# Interface mutations in a nanobody designed against an Imm33 domain protein

The target is a bacterial protein containing an Imm33 immunity protein domain. Its binding site combines aromatic and aliphatic side chains on strands, a helical stretch, and loops rich in acidic residues and proline.

Target sequence: MNKKFKLSADEIGPVATGFGSCFASDHITVEGRKVGFMYREAPDNELDSGWRFLSGLETQEYLDNPDHLSIYDVNTIANYDASIAKHLTASVGSAFAKAENGEFIEEAAPSDPDA

Starting nanobody: EVQLVESGGGVVQPGGSLRLSCAASGFSIIFKRMYWYRQAAGIERELIASIGPFGSTSYVDSVKGRFTISRDNSENTMYLQMNSLRAEDTGLYYCARRSLYGYYVQRGNEDGFNYWGQGTLVTVSS

Co-folded model of the target and the binder:
């Protein structure tokens, strides 16, 4: 195992099963931070939920390094932060940022490249 | 530094083919959806195709069936195969990637914008 995850396989239980796979940054799974920003892209295959989970503290430079991201079951990320669970049925194109009070507020999703 | 370098443009007759390349440096395309845009003179840049991290593709109607986007993660490169070219396909072709810095600037962080290259010119004329 190349990364030291904060939660072991034995610590992962059913919190939000059946949503498929997602991307998440190492801020969550290795550093143990809560999800601070989540957004849903078009699913890329049958397993992909389209969800991408970030702490909200990543720089673009950090995210440009693929070693800082991995593919997970959505349920795995929900074990790191159960507060994502109630937003997982939001449509493609949705985005949520965690406010200072710890609640997610819907925000504009990252835009496709344009000027 | 992040760079995208397009190549493969040129002059072709209607019905001809070209293959465009987009070489990325300074970042990996592995977890990213990548995009092709084009710009005709006097018109805003338009999205024409995109390819997701696992290879799913999307095309605007005007290029469906004629253009094929592909990616080679090991070469950090994306391609656009353009067949059955028409005069209206003439323009400057750009590849691009999404940046999350626009979002972070909205939240008070420093800026980041989508990146695209300098473009490669495609001219379809008899």
């Amino acid at each position: 195992m190349n990364k030291k995850f904060k939660l072991s396989a034995d610590e992962i239980g059913p919190v939000a099963t059946g949503f498929g796979s997602c991307f998440a940054s190492d801020h969550i799974t290795v550093e143990g931070r809560k999800v601070g920003f989540m957004y849903r892209e078009a699913p890329d295959n049958e397993l992909d939920s389209g969800w991408r989970f970030l702490s909200g503290l990543e720089t673009q430079e950090y995210l440009d390094n693929p070693d800082h991201l991995s593919i997970y079951d959505v349920n795995t990320i929900a074990n790191y932060d159960a507060s994502i669970a109630k937003h997982l049925t939001a449509s493609v194109g949705s985005a949520f940022a965690k406010a200072e009070n710890g609640e997610f507020i819907e925000e504009a999703a990252p835009s496709d490249p344009d000027a | 530094e992040v760079q995208l370098v397009e190549s493969g443009g040129g002059v072709v007759q209607p019905g001809g083919s070209l293959r465009l390349s987009c070489a990325a440096s300074g970042f990996s395309i592995i977890f990213k959806r990548m995009y092709w845009y084009r710009q005709a003179a006097g018109i805003e840049r338009e999205l024409i195709a995109s390819i997701g991290p696992f290879g799913s593709t999307s095309y605007v109607d005007s290029v469906k069936g004629r253009f094929t986007i592909s990616r080679d993660n090991s070469e950090n490169t994306m391609y656009l195969q353009m067949n059955s070219l028409r005069a209206e396909d003439t323009g400057l072709y750009y590849c691009a990637r999404r940046s999350l810095y626009g979002y972070y600037v909205q939240r008070g962080n420093e800026d980041g914008f989508n990146y695209w290259g300098q473009g490669t010119l495609v001219t379809v004329s008899s």

Nothing here is measured: all structures and effects on binding are computed predictions. Numbering is sequential along each chain and follows no antibody scheme. Each step mutates the running best, initially the starting nanobody.

## Step 1: Y35F/P53L

Once Y35F/P53L is in the sequence, affinity is predicted to be lower. Binder Y35 hydrogen-bonds to target D112, and binder P53 rests against target F23 and D44. Phenylalanine lacks the bonding hydroxyl and leucine may fit the proline's space poorly, but the variant has no reliable pose to confirm either effect.

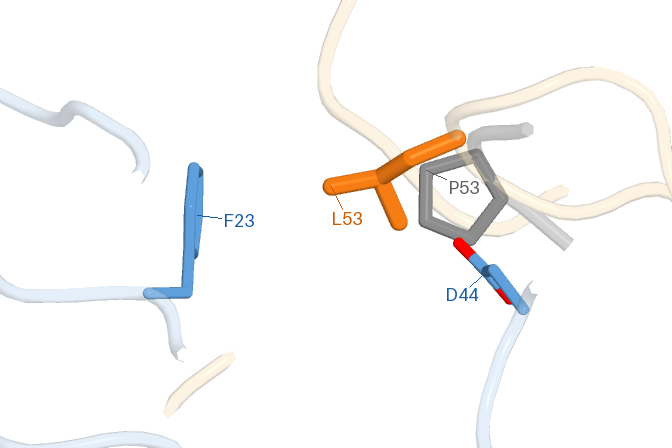
P53L beside target F23 and D44, with the old side chain gray, the new one orange and target residues blue. Dashes in these pictures mark polar contacts in a single prediction; only those that persist from model to model count as bonds in the text.

## Step 2: F31I/R33K/Y35R/N114I

Versus the running best, F31I/R33K/Y35R/N114I is predicted to bind worse. In CDR1, F31 covers target F23, P66, L69 and S70, while R33 forms a salt bridge with target D44. The variant's placement is uncertain; losing the aromatic ring, shortening the cation or replacing binder Y35 could each contribute.

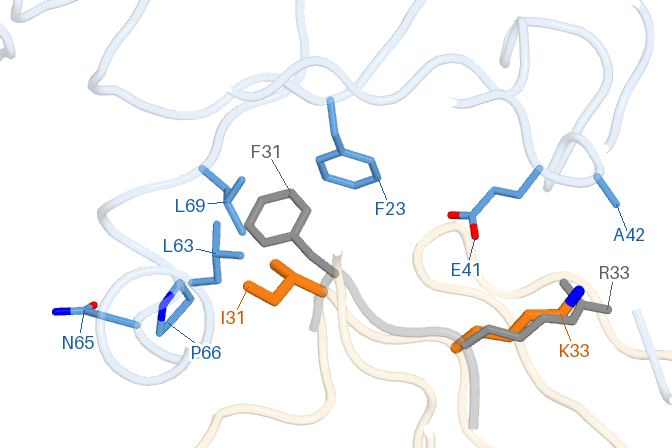
F31I and R33K with target F23, E41, P66 and L69.

## Step 3: S28H/F31L/G52H/Y103M

Following S28H/F31L/G52H/Y103M, the target is expected to be bound far worse than by the running best. Binder S28 and F31 originally meet target P66, and binder Y103 meets target F37. No dependable pose emerges, though histidine in place of binder G52 might crowd CDR2 near target D44.

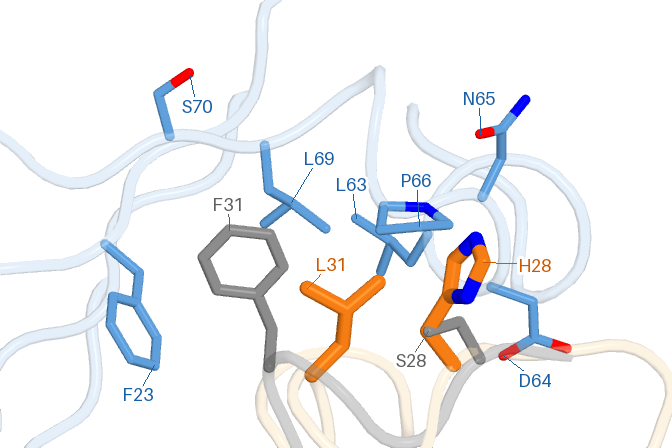
F31L and S28H laid onto the earlier design's pose, near target F23, P66 and L69.

## Step 4: K32Q/R33A/S99N/N114D

K32Q/R33A/S99N/N114D is computed to be strongly unfavorable for binding. Binder K32 and R33 form salt bridges with target D64 and D44, respectively. Removing both positive charges and adding a negative one probably suits this acidic site badly, although the new contacts cannot be assigned.

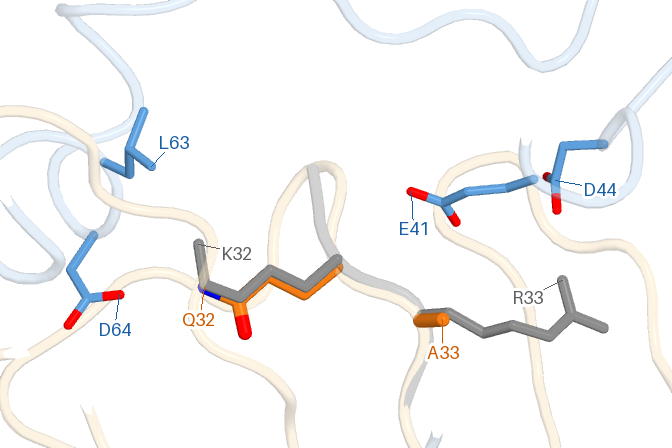
K32Q and R33A overlaid on the earlier design's pose, with target E41, D44, L63 and D64.

## Step 5: Y101I

Predicted binding with Y101I roughly holds, and the starting nanobody remains the running best. Y101 in CDR3 has no lasting contact, whereas isoleucine lies against target T59 and Q60 and makes a backbone hydrogen bond to the latter. The added contacts bring no evident benefit.

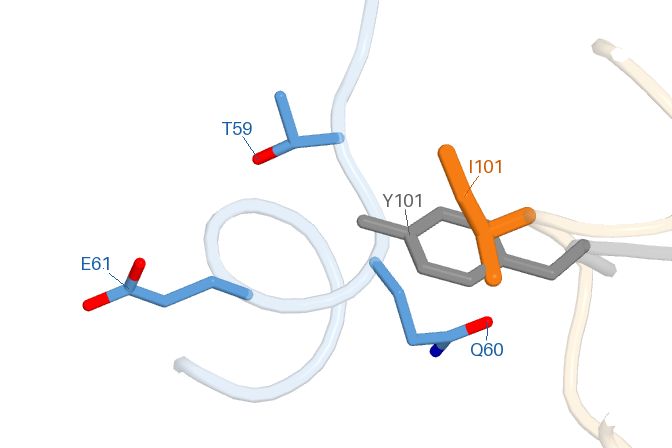
Y101I beside target T59, Q60 and E61.

## Step 6: P53A/Y103F/Y104I/N114D

Once P53A/Y103F/Y104I/N114D is introduced, affinity is expected to fall. Binder Y104 touches target G56 and hydrogen-bonds to the backbone of target E58, a bond that an isoleucine side chain cannot make. With four mutations and no trustworthy pose, the cause remains open.

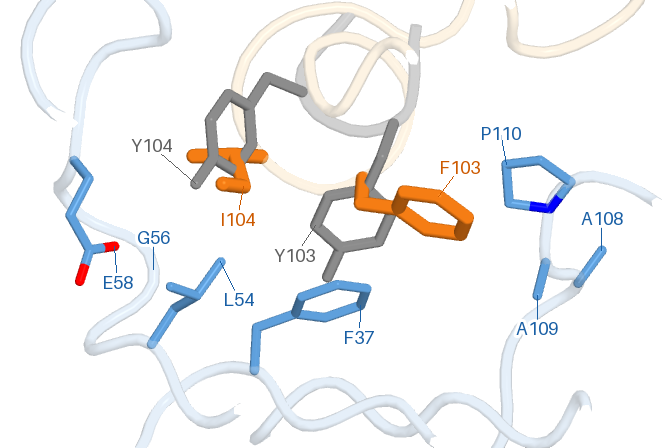
Y103F and Y104I with target F37, G56, E58 and P110.

## Step 7: F54G

Compared with the running best, F54G is modelled to bind worse. F54 in CDR2 sits against target F23, D44 and I71. The variant cannot be placed reliably, but glycine presumably leaves this surface uncovered and loosens the loop.

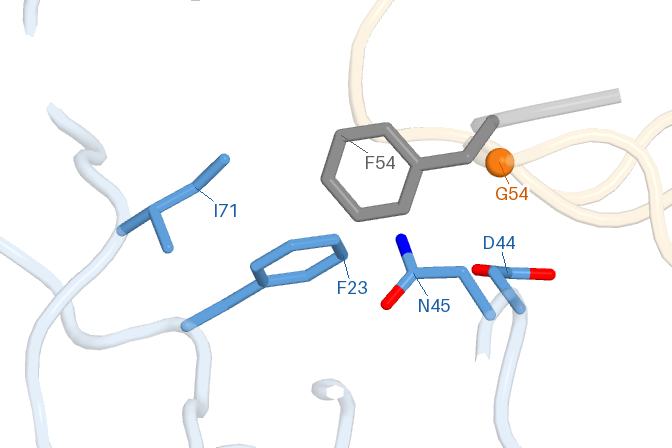
F54G beside target F23, D44, N45 and I71.

## Step 8: P53Q/F54I/S56N/R98M

After P53Q/F54I/S56N/R98M, the target is predicted to be held far more weakly. Binder P53, F54 and S56 all contact target D44, while binder R98 hydrogen-bonds to the backbone of target S111. The new arrangement is unresolved, and either region may be disturbed.

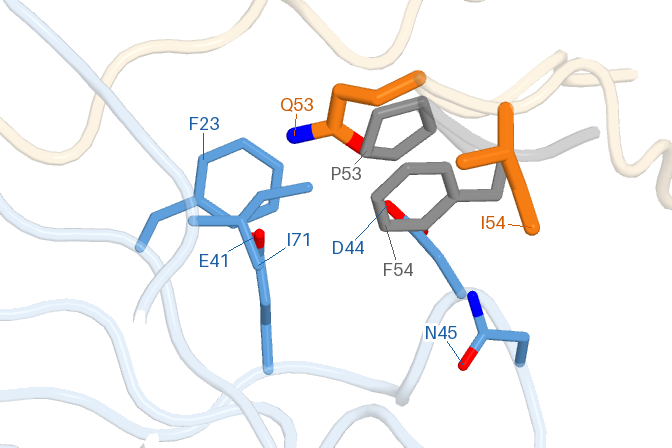
F54I and P53Q with target F23, D44 and I71.

## Step 9: F54K

F54K is predicted to be highly unfavorable for binding, a larger loss than with glycine. No pose is well supported. A likely explanation is that placing a charge against target F23 and I71 costs more than the nearby acidic residues repay.

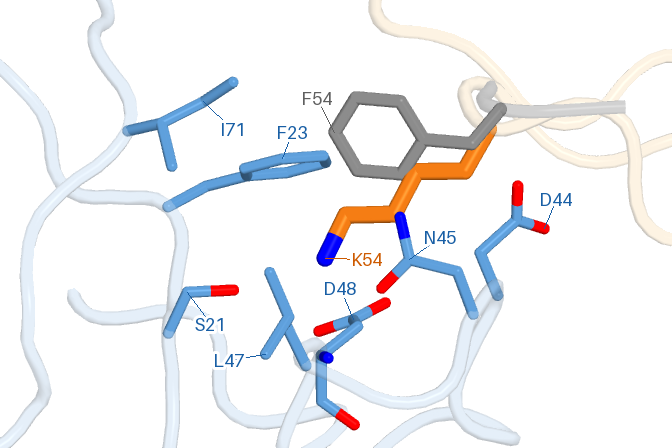
F54K laid onto the earlier design's pose, among target F23, D44, D48 and I71.

## Step 10: Y101R

Computed binding with Y101R stays about the same, so the mutation is not kept. Neither side chain engages the target steadily, which may explain the tolerance. Binder R97 loses its contact with target Q60 at no apparent cost.

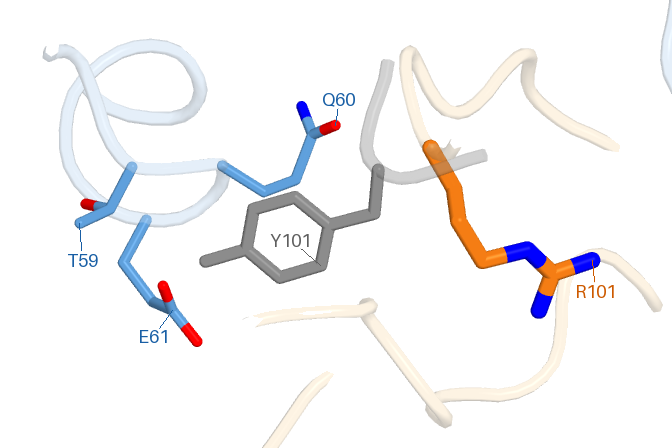
Y101R near target T59, Q60 and E61.

## Step 11: S28R/S56N

With S28R/S56N in the sequence, affinity is predicted to be far lower. Binder S28 lies against target P66, and binder S56 hydrogen-bonds to target D44. Arginine may be too bulky beside the proline, or asparagine may suit the aspartate poorly; the variant's ill-defined pose cannot distinguish these.

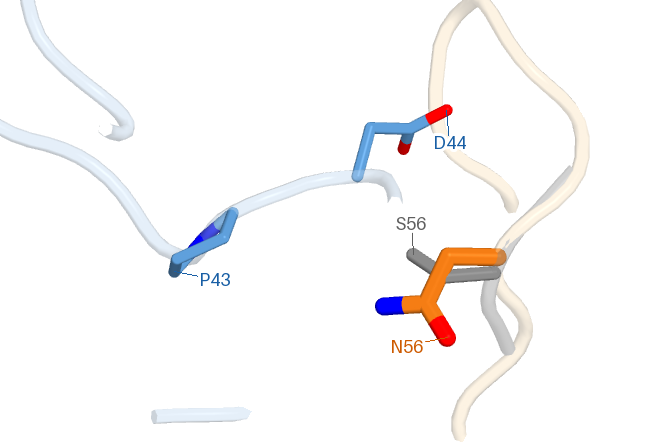
S56N beside target P43 and D44.

## Step 12: P53N/F54L/Y101Q/N114I

Versus the running best, P53N/F54L/Y101Q/N114I is predicted to bind far better, and it is carried forward. In a shifted pose, binder Q101 hydrogen-bonds to target Y39 and Q60 and touches target L63, where the tyrosine had no steady partner. Binder I114 meets target P113, whereas asparagine only grazed target S111.

Binder L54 keeps nonpolar contact with target I71, while binder N53 gives up the proline's packing and makes a backbone hydrogen bond to target D44. The new CDR3 contacts plausibly drive the gain, but no mutation is tested alone.

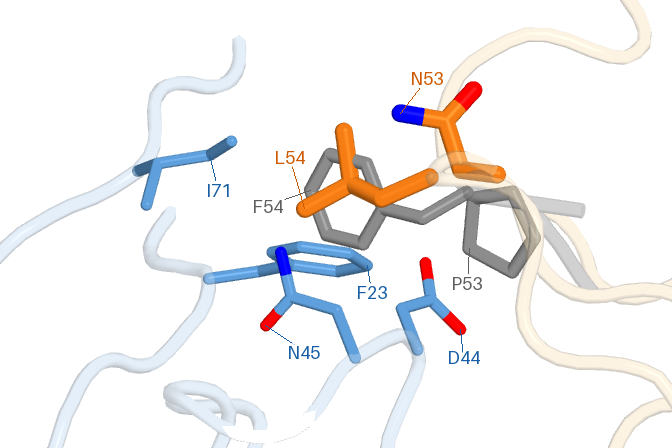
F54L and P53N with target F23, D44, N45 and I71.

## Step 13: S28R/I30R/Q101R/Y104L

Following S28R/I30R/Q101R/Y104L, the target is expected to be bound far worse. Arginines replace two binder residues that rest on target P66, as well as the glutamine bonded to target Y39 and Q60, and leucine replaces a ring against target F37. The new contacts are uncertain. Every variant that enlarges binder S28 fares far worse, suggesting limited room, though each carries other mutations.

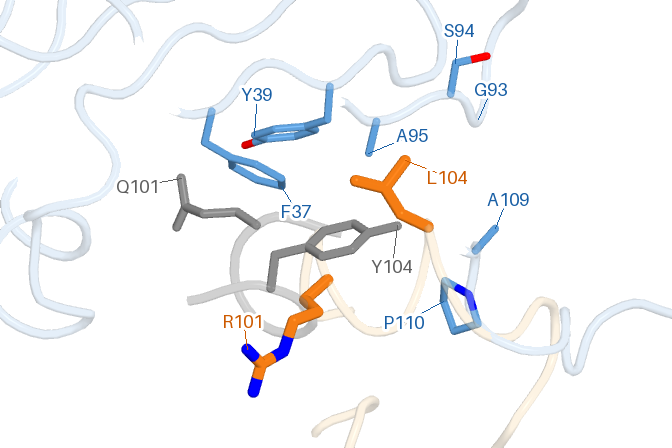
Y104L and Q101R overlaid on the earlier design's pose, near target F37, Y39, A95 and P110.

## Step 14: N53P/S56R

N53P/S56R is computed to be favorable for binding and gives the new running best. The restored proline again lies against target F23 and D44. Binder R56 retains serine's hydrogen bond to the backbone of target P43 and adds a salt bridge with target D44, while binder R33 gains one with target D114. Packing and charge pairing may both help, despite binder Q101 losing its bond to target Q60.

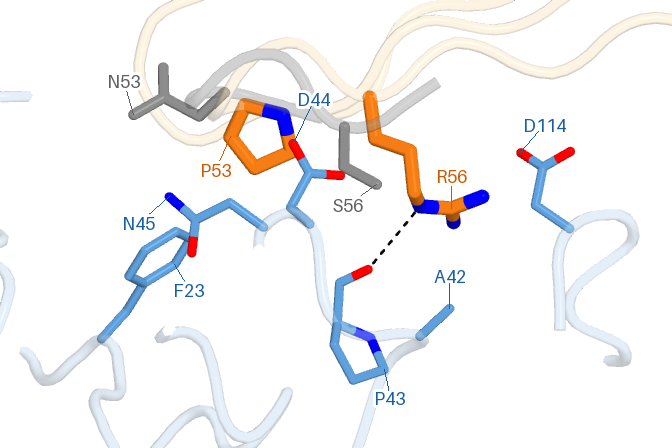
S56R and N53P with target F23, P43, D44 and D114.

## Step 15: Y103F

Predicted binding with Y103F improves, and the mutation is kept. Both rings rest on target P110, so this nonpolar spot may prefer a ring without a hydroxyl. Binder Q101 regains its hydrogen bond to target Q60, while binder R97 loses its salt bridge with target D64. These mixed changes explain the gain only partly.

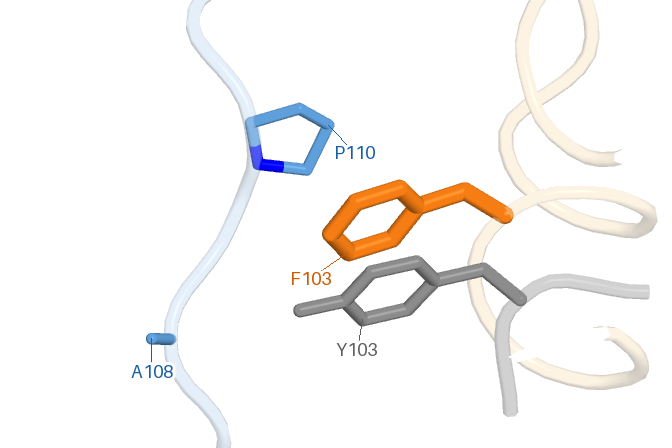
Y103F beside target A108 and P110.

## Step 16: L54Y/S58M/Y104F/Q106N

Once L54Y/S58M/Y104F/Q106N is in place, affinity is predicted to be far lower, and the set is dropped. The pose shifts: binder F104 leaves target Y39 and A95 for other neighbors, and binder Q101 and N106 lose hold of target Q60. Binder Y54 keeps leucine's contacts and adds target I71, and binder M58 reaches target D114. The CDR3 losses may outweigh these additions, but the contacts do not identify a single cause.

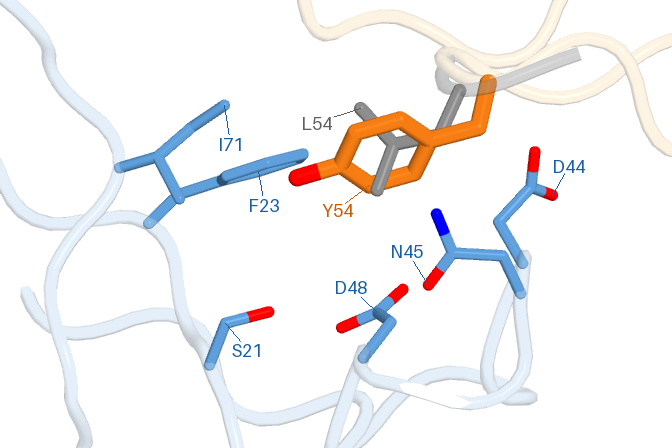
L54Y among target F23, D44, N45, D48 and I71.

## Final design: F54L/S56R/Y101Q/Y103F/N114I

The overall best is the design from step 15, predicted to bind far better than the starting nanobody.

Final sequence: EVQLVESGGGVVQPGGSLRLSCAASGFSIIFKRMYWYRQAAGIERELIASIGPLGRTSYVDSVKGRFTISRDNSENTMYLQMNSLRAEDTGLYYCARRSLQGFYVQRGNEDGFIYWGQGTLVTVSS

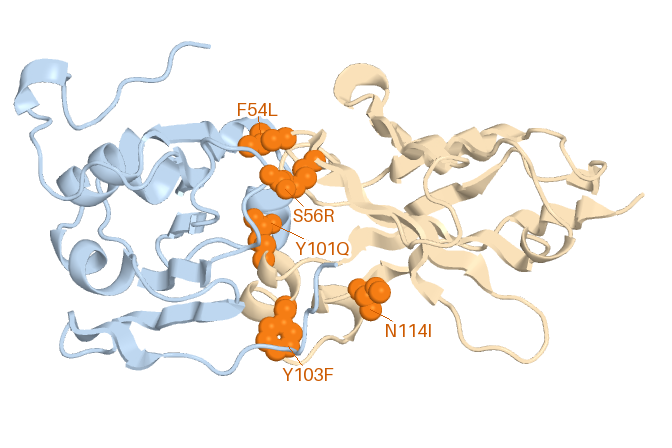
The final complex, with the target pale blue, the binder pale orange and side chains that differ from the start as orange spheres.

## What the predictions favor

The predictions favor nonpolar cover for target F23, supplied by binder F31, P53 and L54. Position 54 has the most direct evidence: phenylalanine or leucine appears in every running best, while glycine or lysine alone lowers predicted affinity. Around this patch, positive binder residues match the target's acids, with K32 at target D64, R33 and R56 at target D44, and R98 at target D112.

In CDR3, the favored design places phenylalanine at 103 against target P110, tyrosine at 104 against target F37 and Y39, and a hydrogen-bonding glutamine at 101 beside target Q60. Of the retained mutations, only Y103F is tested alone; the others, including N114I, are supported only in combination.

Beyond glycine or lysine at binder position 54, the combined variants argue more tentatively against bulky residues at 28, asparagine at 56, replacing F31 or Y104, and removing the positive charges of CDR1.